The target is a HicB-like antitoxin of toxin-antitoxin system domain-containing protein.

Target sequence: MVMALKQNKKLQFKVLLEQDEDGLYVASAPELPGCHTQGKTLKEVRTRIKEAIELVLEAEQRIETKTKKTITSYPRFLGIENIAIPLYA

Starting binder sequence: MSKKEIKREKKKLEKAIKKDIKKLEKVFKKTGNPYIELGIVLEEIMLDRLAKVEAALELSTLSINFYAMAKILAKYAN

The predicted pose of the binder on its target:
């Protein structure tokens, strides 16, 4: 309960999970640039994507501290949408 | 994985990260691409964490994350 009150500060990130043809799991966090990892099991990939997210957040913080600038020049994530395509038979 | 094997694998990863940082620095000087700058800082953080790694699981996690993210960052260098 107490931790839910603190989640207003973007403590959650979207994670996309994929599995390739060899069974390797791939995870990415599209809200964070280059935030990507892989693993042989879901448990491994969930652990690794958490650490990857933390690494990117720390790197963004260091750049902001050193340069007084927020990184704004690379693609920004806007969301995921469902688009319906009618199929007629 | 033994303590000796962890130490050896830490040295291999350290060399790989340092080599990639030098490559990214050259690309950043030519392009000014802020995504490349982020990659350099990210890999510097990975070096700092690598120095403190004592367990095989921590090492494998850092290694996999380095190679996966370095591969994605290379797309922005080209």
């Amino acid at each position: 309960m107490v931790m839910a009150l603190k989640q207003n500060k973007k403590l959650q990130f979207k994670v996309l999970l994929e599995q390739d043809e060899d069974g390797l799991y791939v995870a990415s966090a599209p809200e964070l640039p280059g935030c990507h990892t892989q693993g042989k099991t879901l448990k491994e990939v969930r652990t690794r994507i958490k650490e990857a997210i933390e690494l990117v957040l720390e790197a963004e913080q260091r750049i902001e501290t050193k340069t007084k600038k927020t990184i704004t020049s690379y693609p920004r994530f806007l969301g995921i949408e469902n688009i319906a395509i009618p199929l007629y038979a | 994985m033994s303590k000796k094997e962890i130490k050896r694998e830490k040295k291999k990863l350290e060399k790989a990260i340092k080599k990639d940082i030098k490559k990214l620095e050259k690309v950043f000087k030519k392009t000014g691409n802020p995504y490349i700058e982020l990659g350099i800082v990210l890999e510097e953080i990975m070096l700092d964490r690598l120095a403190k790694v004592e367990a095989a699981l921590e090492l494998s996690t850092l290694s996999i994350n380095f190679y996966a993210m370095a591969k994605i960052l290379a797309k922005y260098a080209n």

Every structure and effect below is computed rather than measured, with each outcome resting on how a structure prediction model scores the interface.

## Trial 1: L42V/T61D

L42, in the binder's second helix, lies against target L55, V56 and A59, while T61, in the third helix, touches target R48 and E51. With L42V/T61D, the binder is predicted to bind much more tightly and becomes the incumbent, the design on which further mutations are made.

V42 keeps the same hydrophobic partners with a shorter side chain. D61 forms a salt bridge with target R48, despite the like charge of E51 nearby, and binder I45 gains contact with target L55. A short acid paired with arginine plausibly helps, although neither mutation is tested alone.

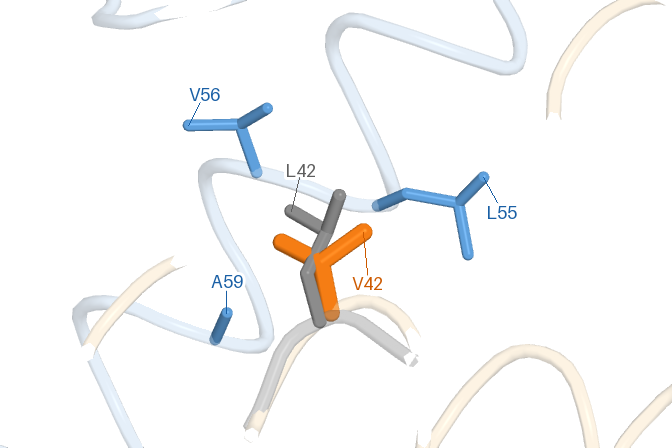
L42V beside target L55, V56 and A59, with the old side chain gray, the new one orange and target residues blue. Dashes in these pictures mark polar contacts in a single prediction; the description keeps to bonds found in a majority of the models.

## Trial 2: I64T

Binder I64, in helix 3, rests against target Q38 and R48. Replacing it with threonine is predicted to stabilize the complex, so I64T is carried forward.

T64 retains both partners, and binder S60 gains a hydrogen bond to target R48. A smaller, more polar side chain probably suits these polar neighbors better than isoleucine does.

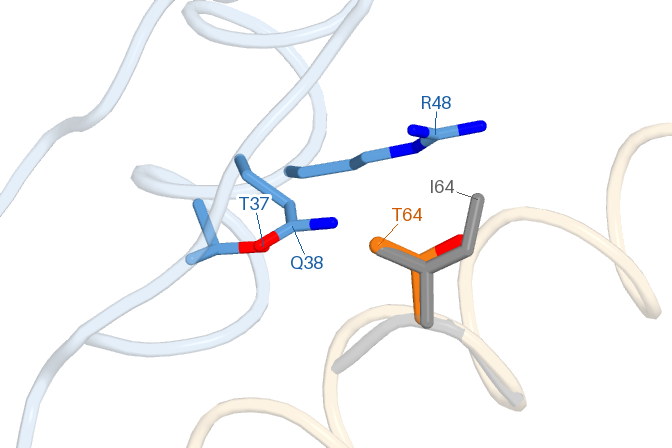
I64T with target T37, Q38 and R48.

## Trial 3: V42T/A68Y

Binder V42 meets target L55, V56 and A59, whereas A68, in helix 3, only grazes target H36 and T37. V42T/A68Y is far inferior by the score, and the incumbent stays.

The variant cannot be placed on the target with confidence, so its contacts are unknown. Threonine may put a hydroxyl in a hydrophobic patch, or tyrosine may crowd the target strand.

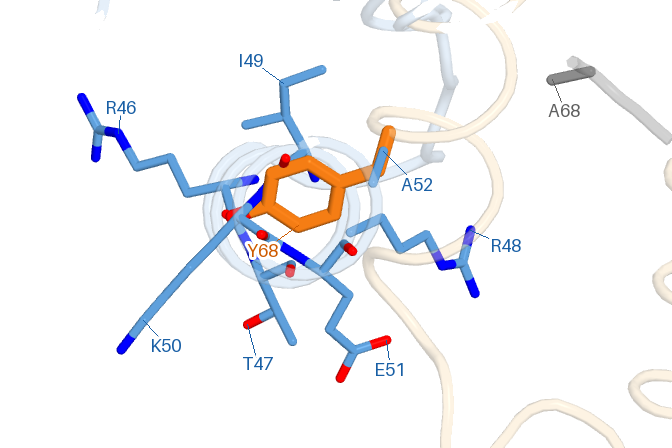
A68Y, overlaid on the incumbent's pose, with target residues R46 through A52.

## Trial 4: V41A/I45R

In binder helix 2, V41 touches target A59, R62 and I63, and I45 touches target L55, E58, A59 and R62. Predicted binding is much weaker for V41A/I45R, which is discarded.

No reliable arrangement of the complex emerges. Alanine presumably gives up hydrophobic contact, while arginine, though it could pair with target E58, would bring positive charge close to R62.

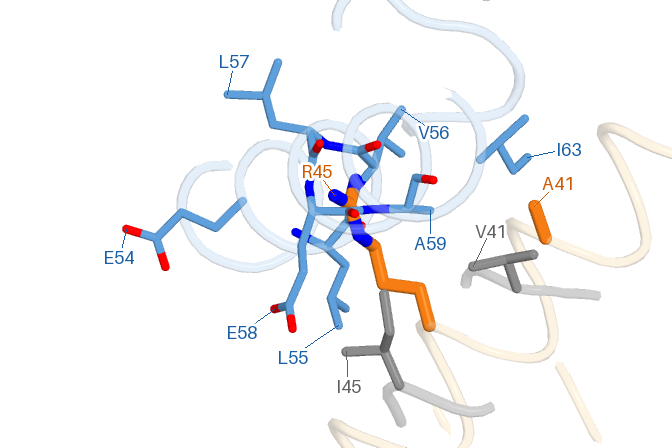
V41A/I45R, overlaid on the incumbent's pose, near target L55, E58, A59 and I63.

## Trial 5: V42F/R49L

Binder V42 sits against target L55, V56 and A59. Further along helix 2, R49 touches target L55 and forms a salt bridge with E58. V42F/R49L is predicted to destabilize the complex greatly and is dropped.

The binding geometry is uncertain. Leucine cannot make the salt bridge, and phenylalanine may be too large for a site that accommodates valine or leucine.

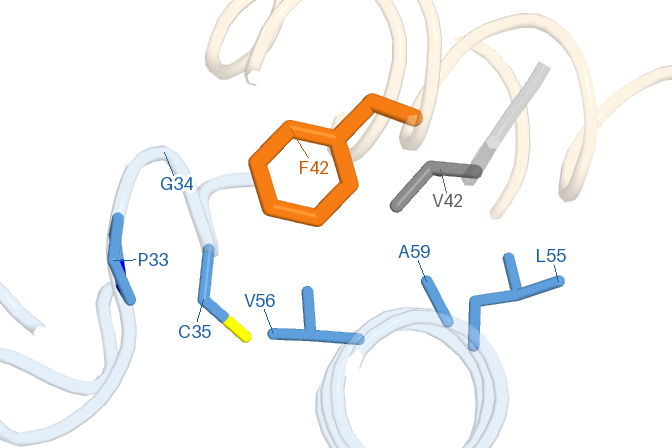
V42F, overlaid on the incumbent's pose, near target L55, V56 and A59.

## Trial 6: E37M/M69T

E37 in binder helix 2 contacts target I63, and M69 in helix 3 reaches target A52. By the score, E37M/M69T is far inferior to the incumbent, which remains.

There is no dependable structure to inspect. Threonine may be too short to reach target A52, but the loss of the binder's glutamate could also matter.

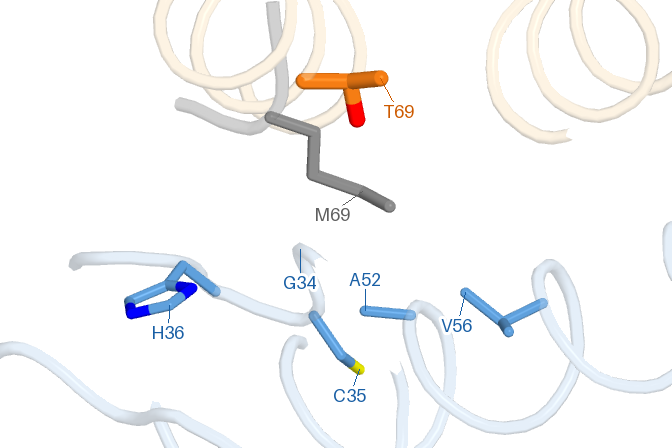
M69T with target H36, A52 and V56.

## Trial 7: E37Q/N65D

Binder E37 leans on target I63. N65, in helix 3, hydrogen bonds to target T37 and to the backbone of R48, a residue it also rests against. The E37Q/N65D variant is predicted to bind far more weakly and is set aside.

Its position on the target is unresolved. Aspartate resembles asparagine in shape but lacks the amide that donates hydrogen bonds, so it may leave a charge poorly satisfied. A contribution from E37Q cannot be excluded.

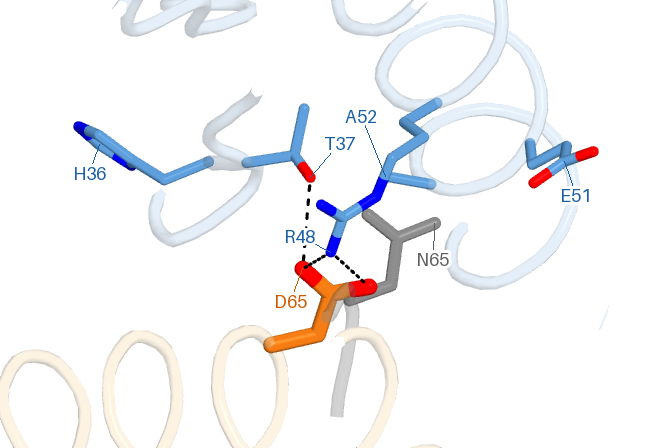
N65D among target T37, R48, E51 and A52.

## Trial 8: R49Y/N65M

Binder R49 touches target L55 and pairs with E58, while binder N65 hydrogen bonds to target T37 and the R48 backbone. A large destabilization is predicted for R49Y/N65M, leaving the incumbent in place.

The model offers no trustworthy contacts. Tyrosine lacks arginine's charge and methionine lacks asparagine's amide, so lost polar pairing is a likely cause.

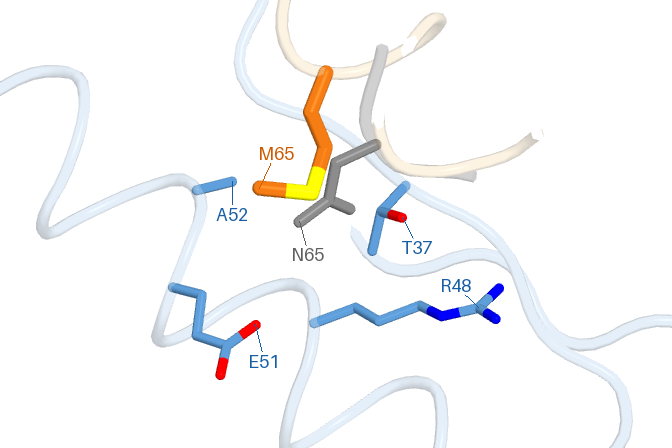
N65M with target T37, R48, E51 and A52.

## Trial 9: D61E

Binder D61 lies against target R48 and forms a salt bridge with it. D61E, which lengthens the side chain by one methylene group, is predicted to bind much more weakly, so aspartate stays.

E61 keeps the salt bridge but sits near the negative charge of target E51. Binder S60 loses its hydrogen bond to target R48, and binder N65 no longer nestles against that arginine. Because aspartate was also close to target E51 in trial 1, repulsion alone is an incomplete explanation. The extra length probably disturbs the contacts around R48.

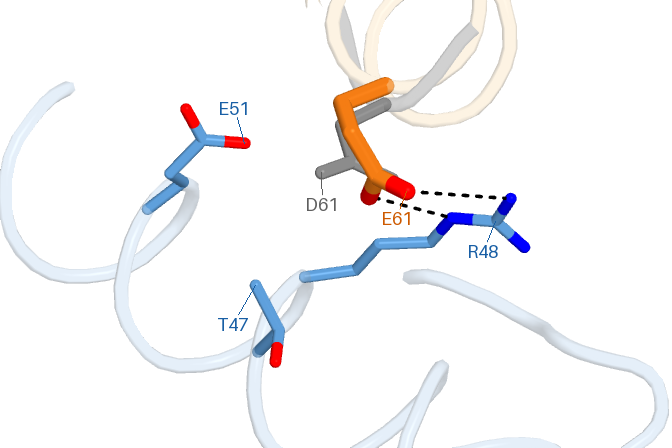
D61E beside target T47, R48 and E51.

## Trial 10: A68Y/M69A

Binder A68 skims target H36 and T37, and its neighbor M69 contacts target A52. A68Y/M69A proves far inferior by the score and is not kept.

Y68 spreads across target H36, T37 and Q38, but A69 has no lasting contact, and binder N65 stops resting against target R48. The ring may displace helix 3, or methionine may be hard to spare; the paired mutations cannot separate these explanations.

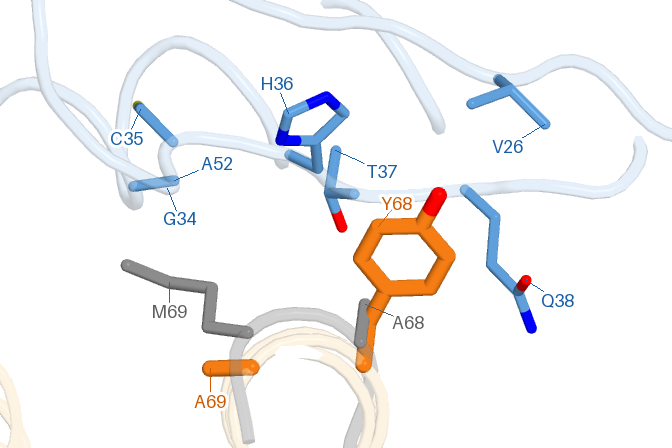
A68Y/M69A with target H36, T37, Q38 and A52.

## Trial 11: E37D/M69H

In the incumbent, E37 touches target I63 and M69 touches target A52. Together, E37D/M69H are predicted to destabilize the complex severely, and neither is retained.

The variant has no convincing docked structure. Histidine may be a poor substitute for flexible, nonpolar methionine, and aspartate may fall short of target I63. Neither binder position has been changed alone, so their separate importance is uncertain.

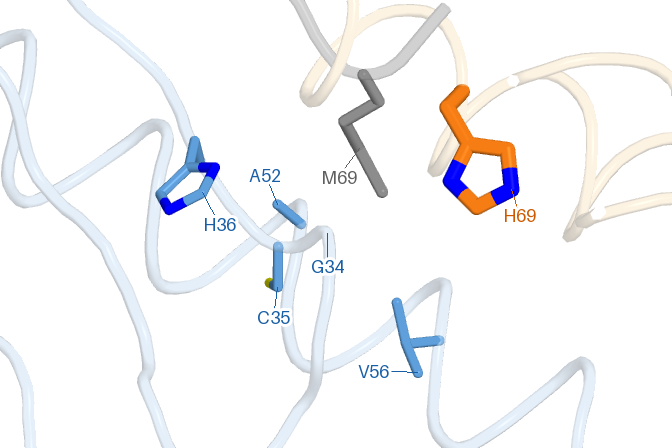
M69H near target H36, A52 and V56.

## Trial 12: L73F

L73, in binder helix 3, makes no consistent contact with the target. L73F leaves predicted binding about the same, and the incumbent keeps its leucine.

F73 reaches G34 in a target loop. This contact is probably too peripheral to matter, a reminder that touching more of the target need not improve a design.

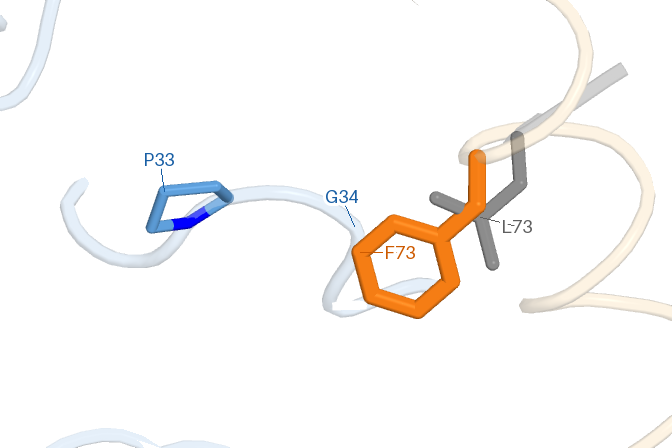
L73F beside target P33 and G34.

## Trial 13: L38Q/R49Q

Binder L38, in helix 2, is tucked among target P33, A59, E60 and I63, while R49 meets target L55 and E58. With L38Q/R49Q, the binder is expected to bind far more weakly, so the incumbent holds.

The new contacts cannot be assigned reliably. Glutamine at 38 would put a polar amide in a mostly hydrophobic site, and at 49 it removes the charge needed for the salt bridge. Either could account for the result.

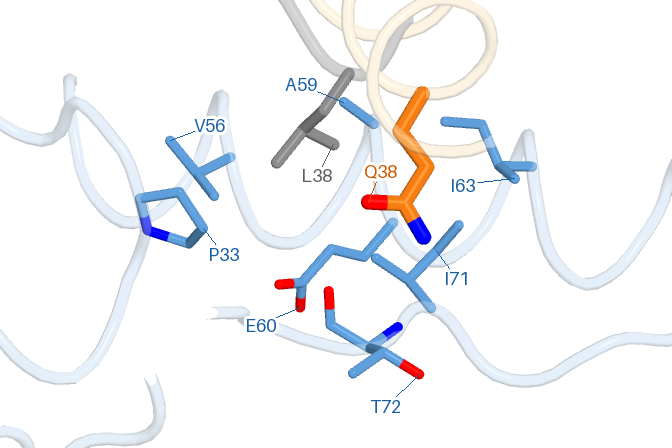
L38Q, overlaid on the incumbent's pose, with target P33, A59, E60 and I63.

## Trial 14: L38I/V41Y

Binder L38 and V41 both touch target A59 and I63; the leucine also reaches target P33 and E60, and the valine target R62. The score rates L38I/V41Y as far inferior, and it is discarded.

No binding mode is predicted with confidence. Isoleucine branches closer to the backbone than leucine, and tyrosine is much larger than valine, suggesting that shape matters here as well as hydrophobicity.

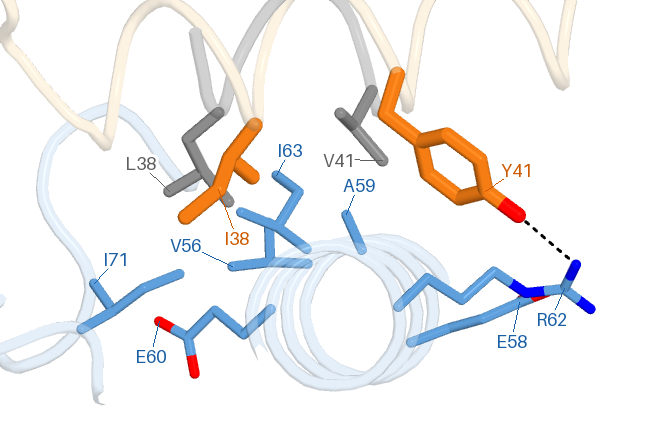
L38I/V41Y with target A59, E60, R62 and I63.

## Trial 15: I45M/M46F

Binder I45 lies across target L55, E58, A59 and R62, and the adjacent M46 touches target L55. I45M/M46F is predicted to destabilize the complex substantially and goes no further.

Both new side chains keep the old partners, but contacts change elsewhere. Binder V42 loses target A59, while binder Y35 gives up its packing and backbone hydrogen bond with target Y74, bonding instead to the G34 backbone. The altered shapes may shift helix 2 out of its preferred fit.

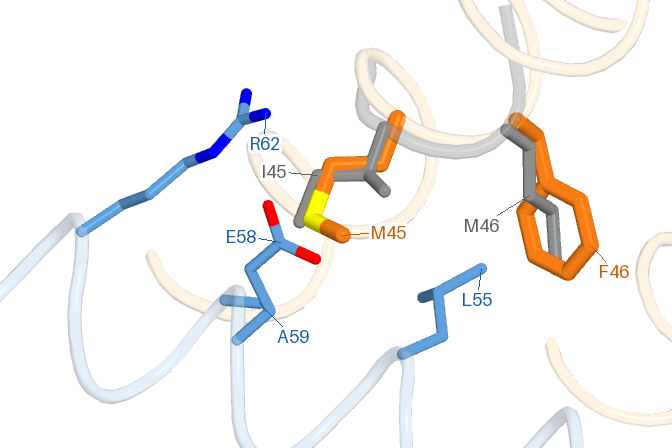
I45M/M46F against target L55, E58, A59 and R62.

## Trial 16: V41L/T64Y

Binder V41 contacts target A59, R62 and I63, and binder T64 contacts target Q38 and R48. Much weaker binding is predicted for V41L/T64Y, so the incumbent is unchanged.

L41 keeps target A59 and I63 but loses R62, and Y64 keeps only target R48. Binder V42 also parts from target A59. The larger side chains may hold the surfaces apart, though the share of each is unknown.

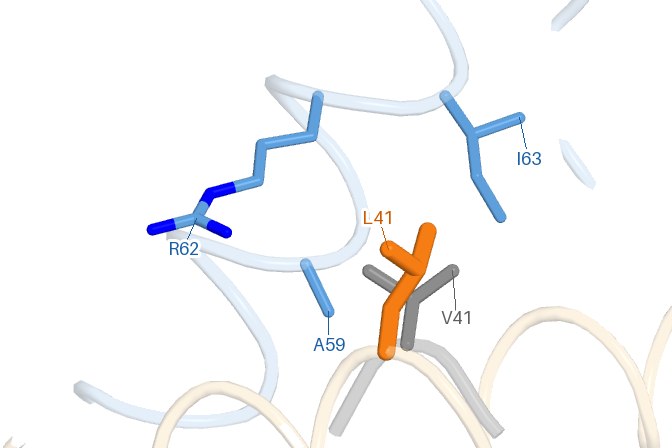
V41L beside target A59, R62 and I63.

## Trial 17: A68H

Binder A68 makes only glancing contact with target H36 and T37. A68H is inferior by the score, and alanine is retained.

H68 lies against target T37 and Q38 and hydrogen bonds to the latter, while binder T64 loses its contact with that glutamine. As with tyrosine at this position, the added bulk may cost more in the surrounding fit than its new contacts return.

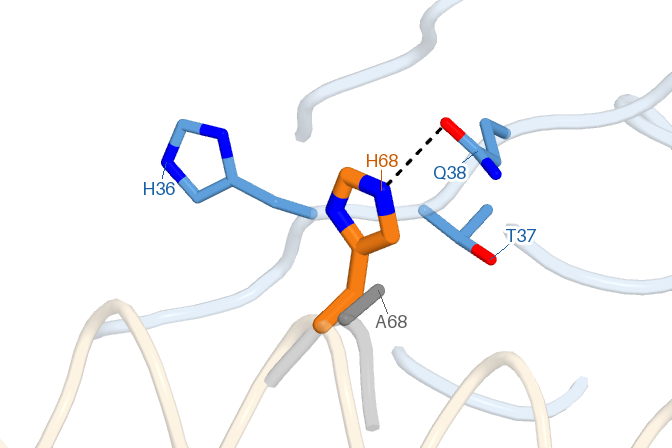
A68H with target H36, T37 and Q38.

## Trial 18: L57D/I72A

In binder helix 3, L57 has no persistent target contact, and I72 rests on target H36. The L57D/I72A variant is predicted to bind more tightly and becomes the incumbent.

D57 likewise has no stable partner, while A72 touches both target G34 and H36. Binder N33 gains a hydrogen bond to target S73, and binder P34 and Y35 gain contacts with target S73 and I71, respectively, although Y35 loses its bond to the target Y74 backbone. Alanine may let the binder settle closer to the target loops, but an indirect effect of D57 remains possible.

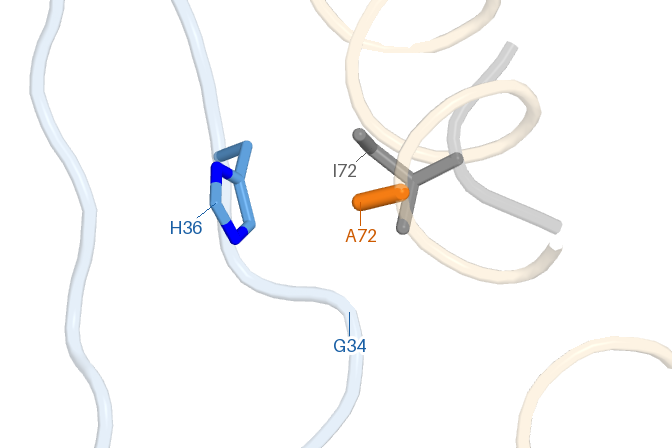
I72A beside target G34 and H36.

## What the target wants

The best design overall carries L42V/L57D/T61D/I64T/I72A. Its interface is modelled with confidence, and it is predicted to bind much more tightly than the start.

Final binder sequence: MSKKEIKREKKKLEKAIKKDIKKLEKVFKKTGNPYIELGIVVEEIMLDRLAKVEAADELSDLSTNFYAMAKALAKYAN

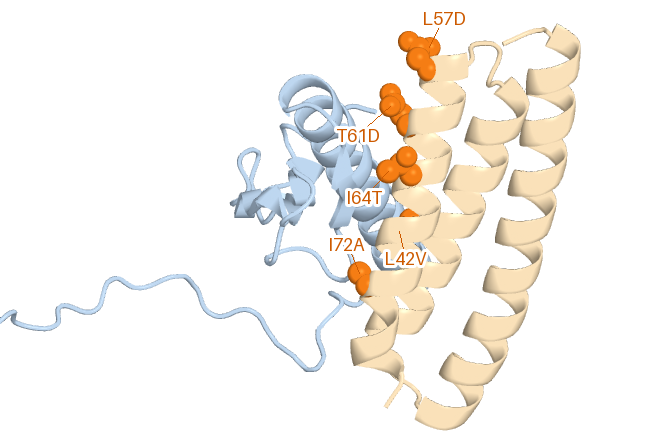
The final complex, with the target pale blue, the binder pale orange and side chains that differ from the start as orange spheres.

Along binder helix 2, the predictions favor closely fitted nonpolar side chains: L38, V41, V42, I45 and M46 cover the target helix around L55, A59 and I63. Binder R49 adds a positive charge opposite target E58, while N33, P34 and Y35 meet the target loop around S73.

On binder helix 3, they favor compact polar residues around target R48: S60, T64, an amide at 65, and aspartate rather than glutamate at 61. Small residues at binder 68 and 72 appear to suit the target strand, with M69 reaching target A52.

The predictions argue against extra bulk at binder 41, 42, 46, 64 or 68, polar groups in the hydrophobic face, and replacing R49, N65 or M69. Most of these cautions come from paired mutations, so the clearest individual preferences are for aspartate at 61, threonine at 64 and alanine at 68.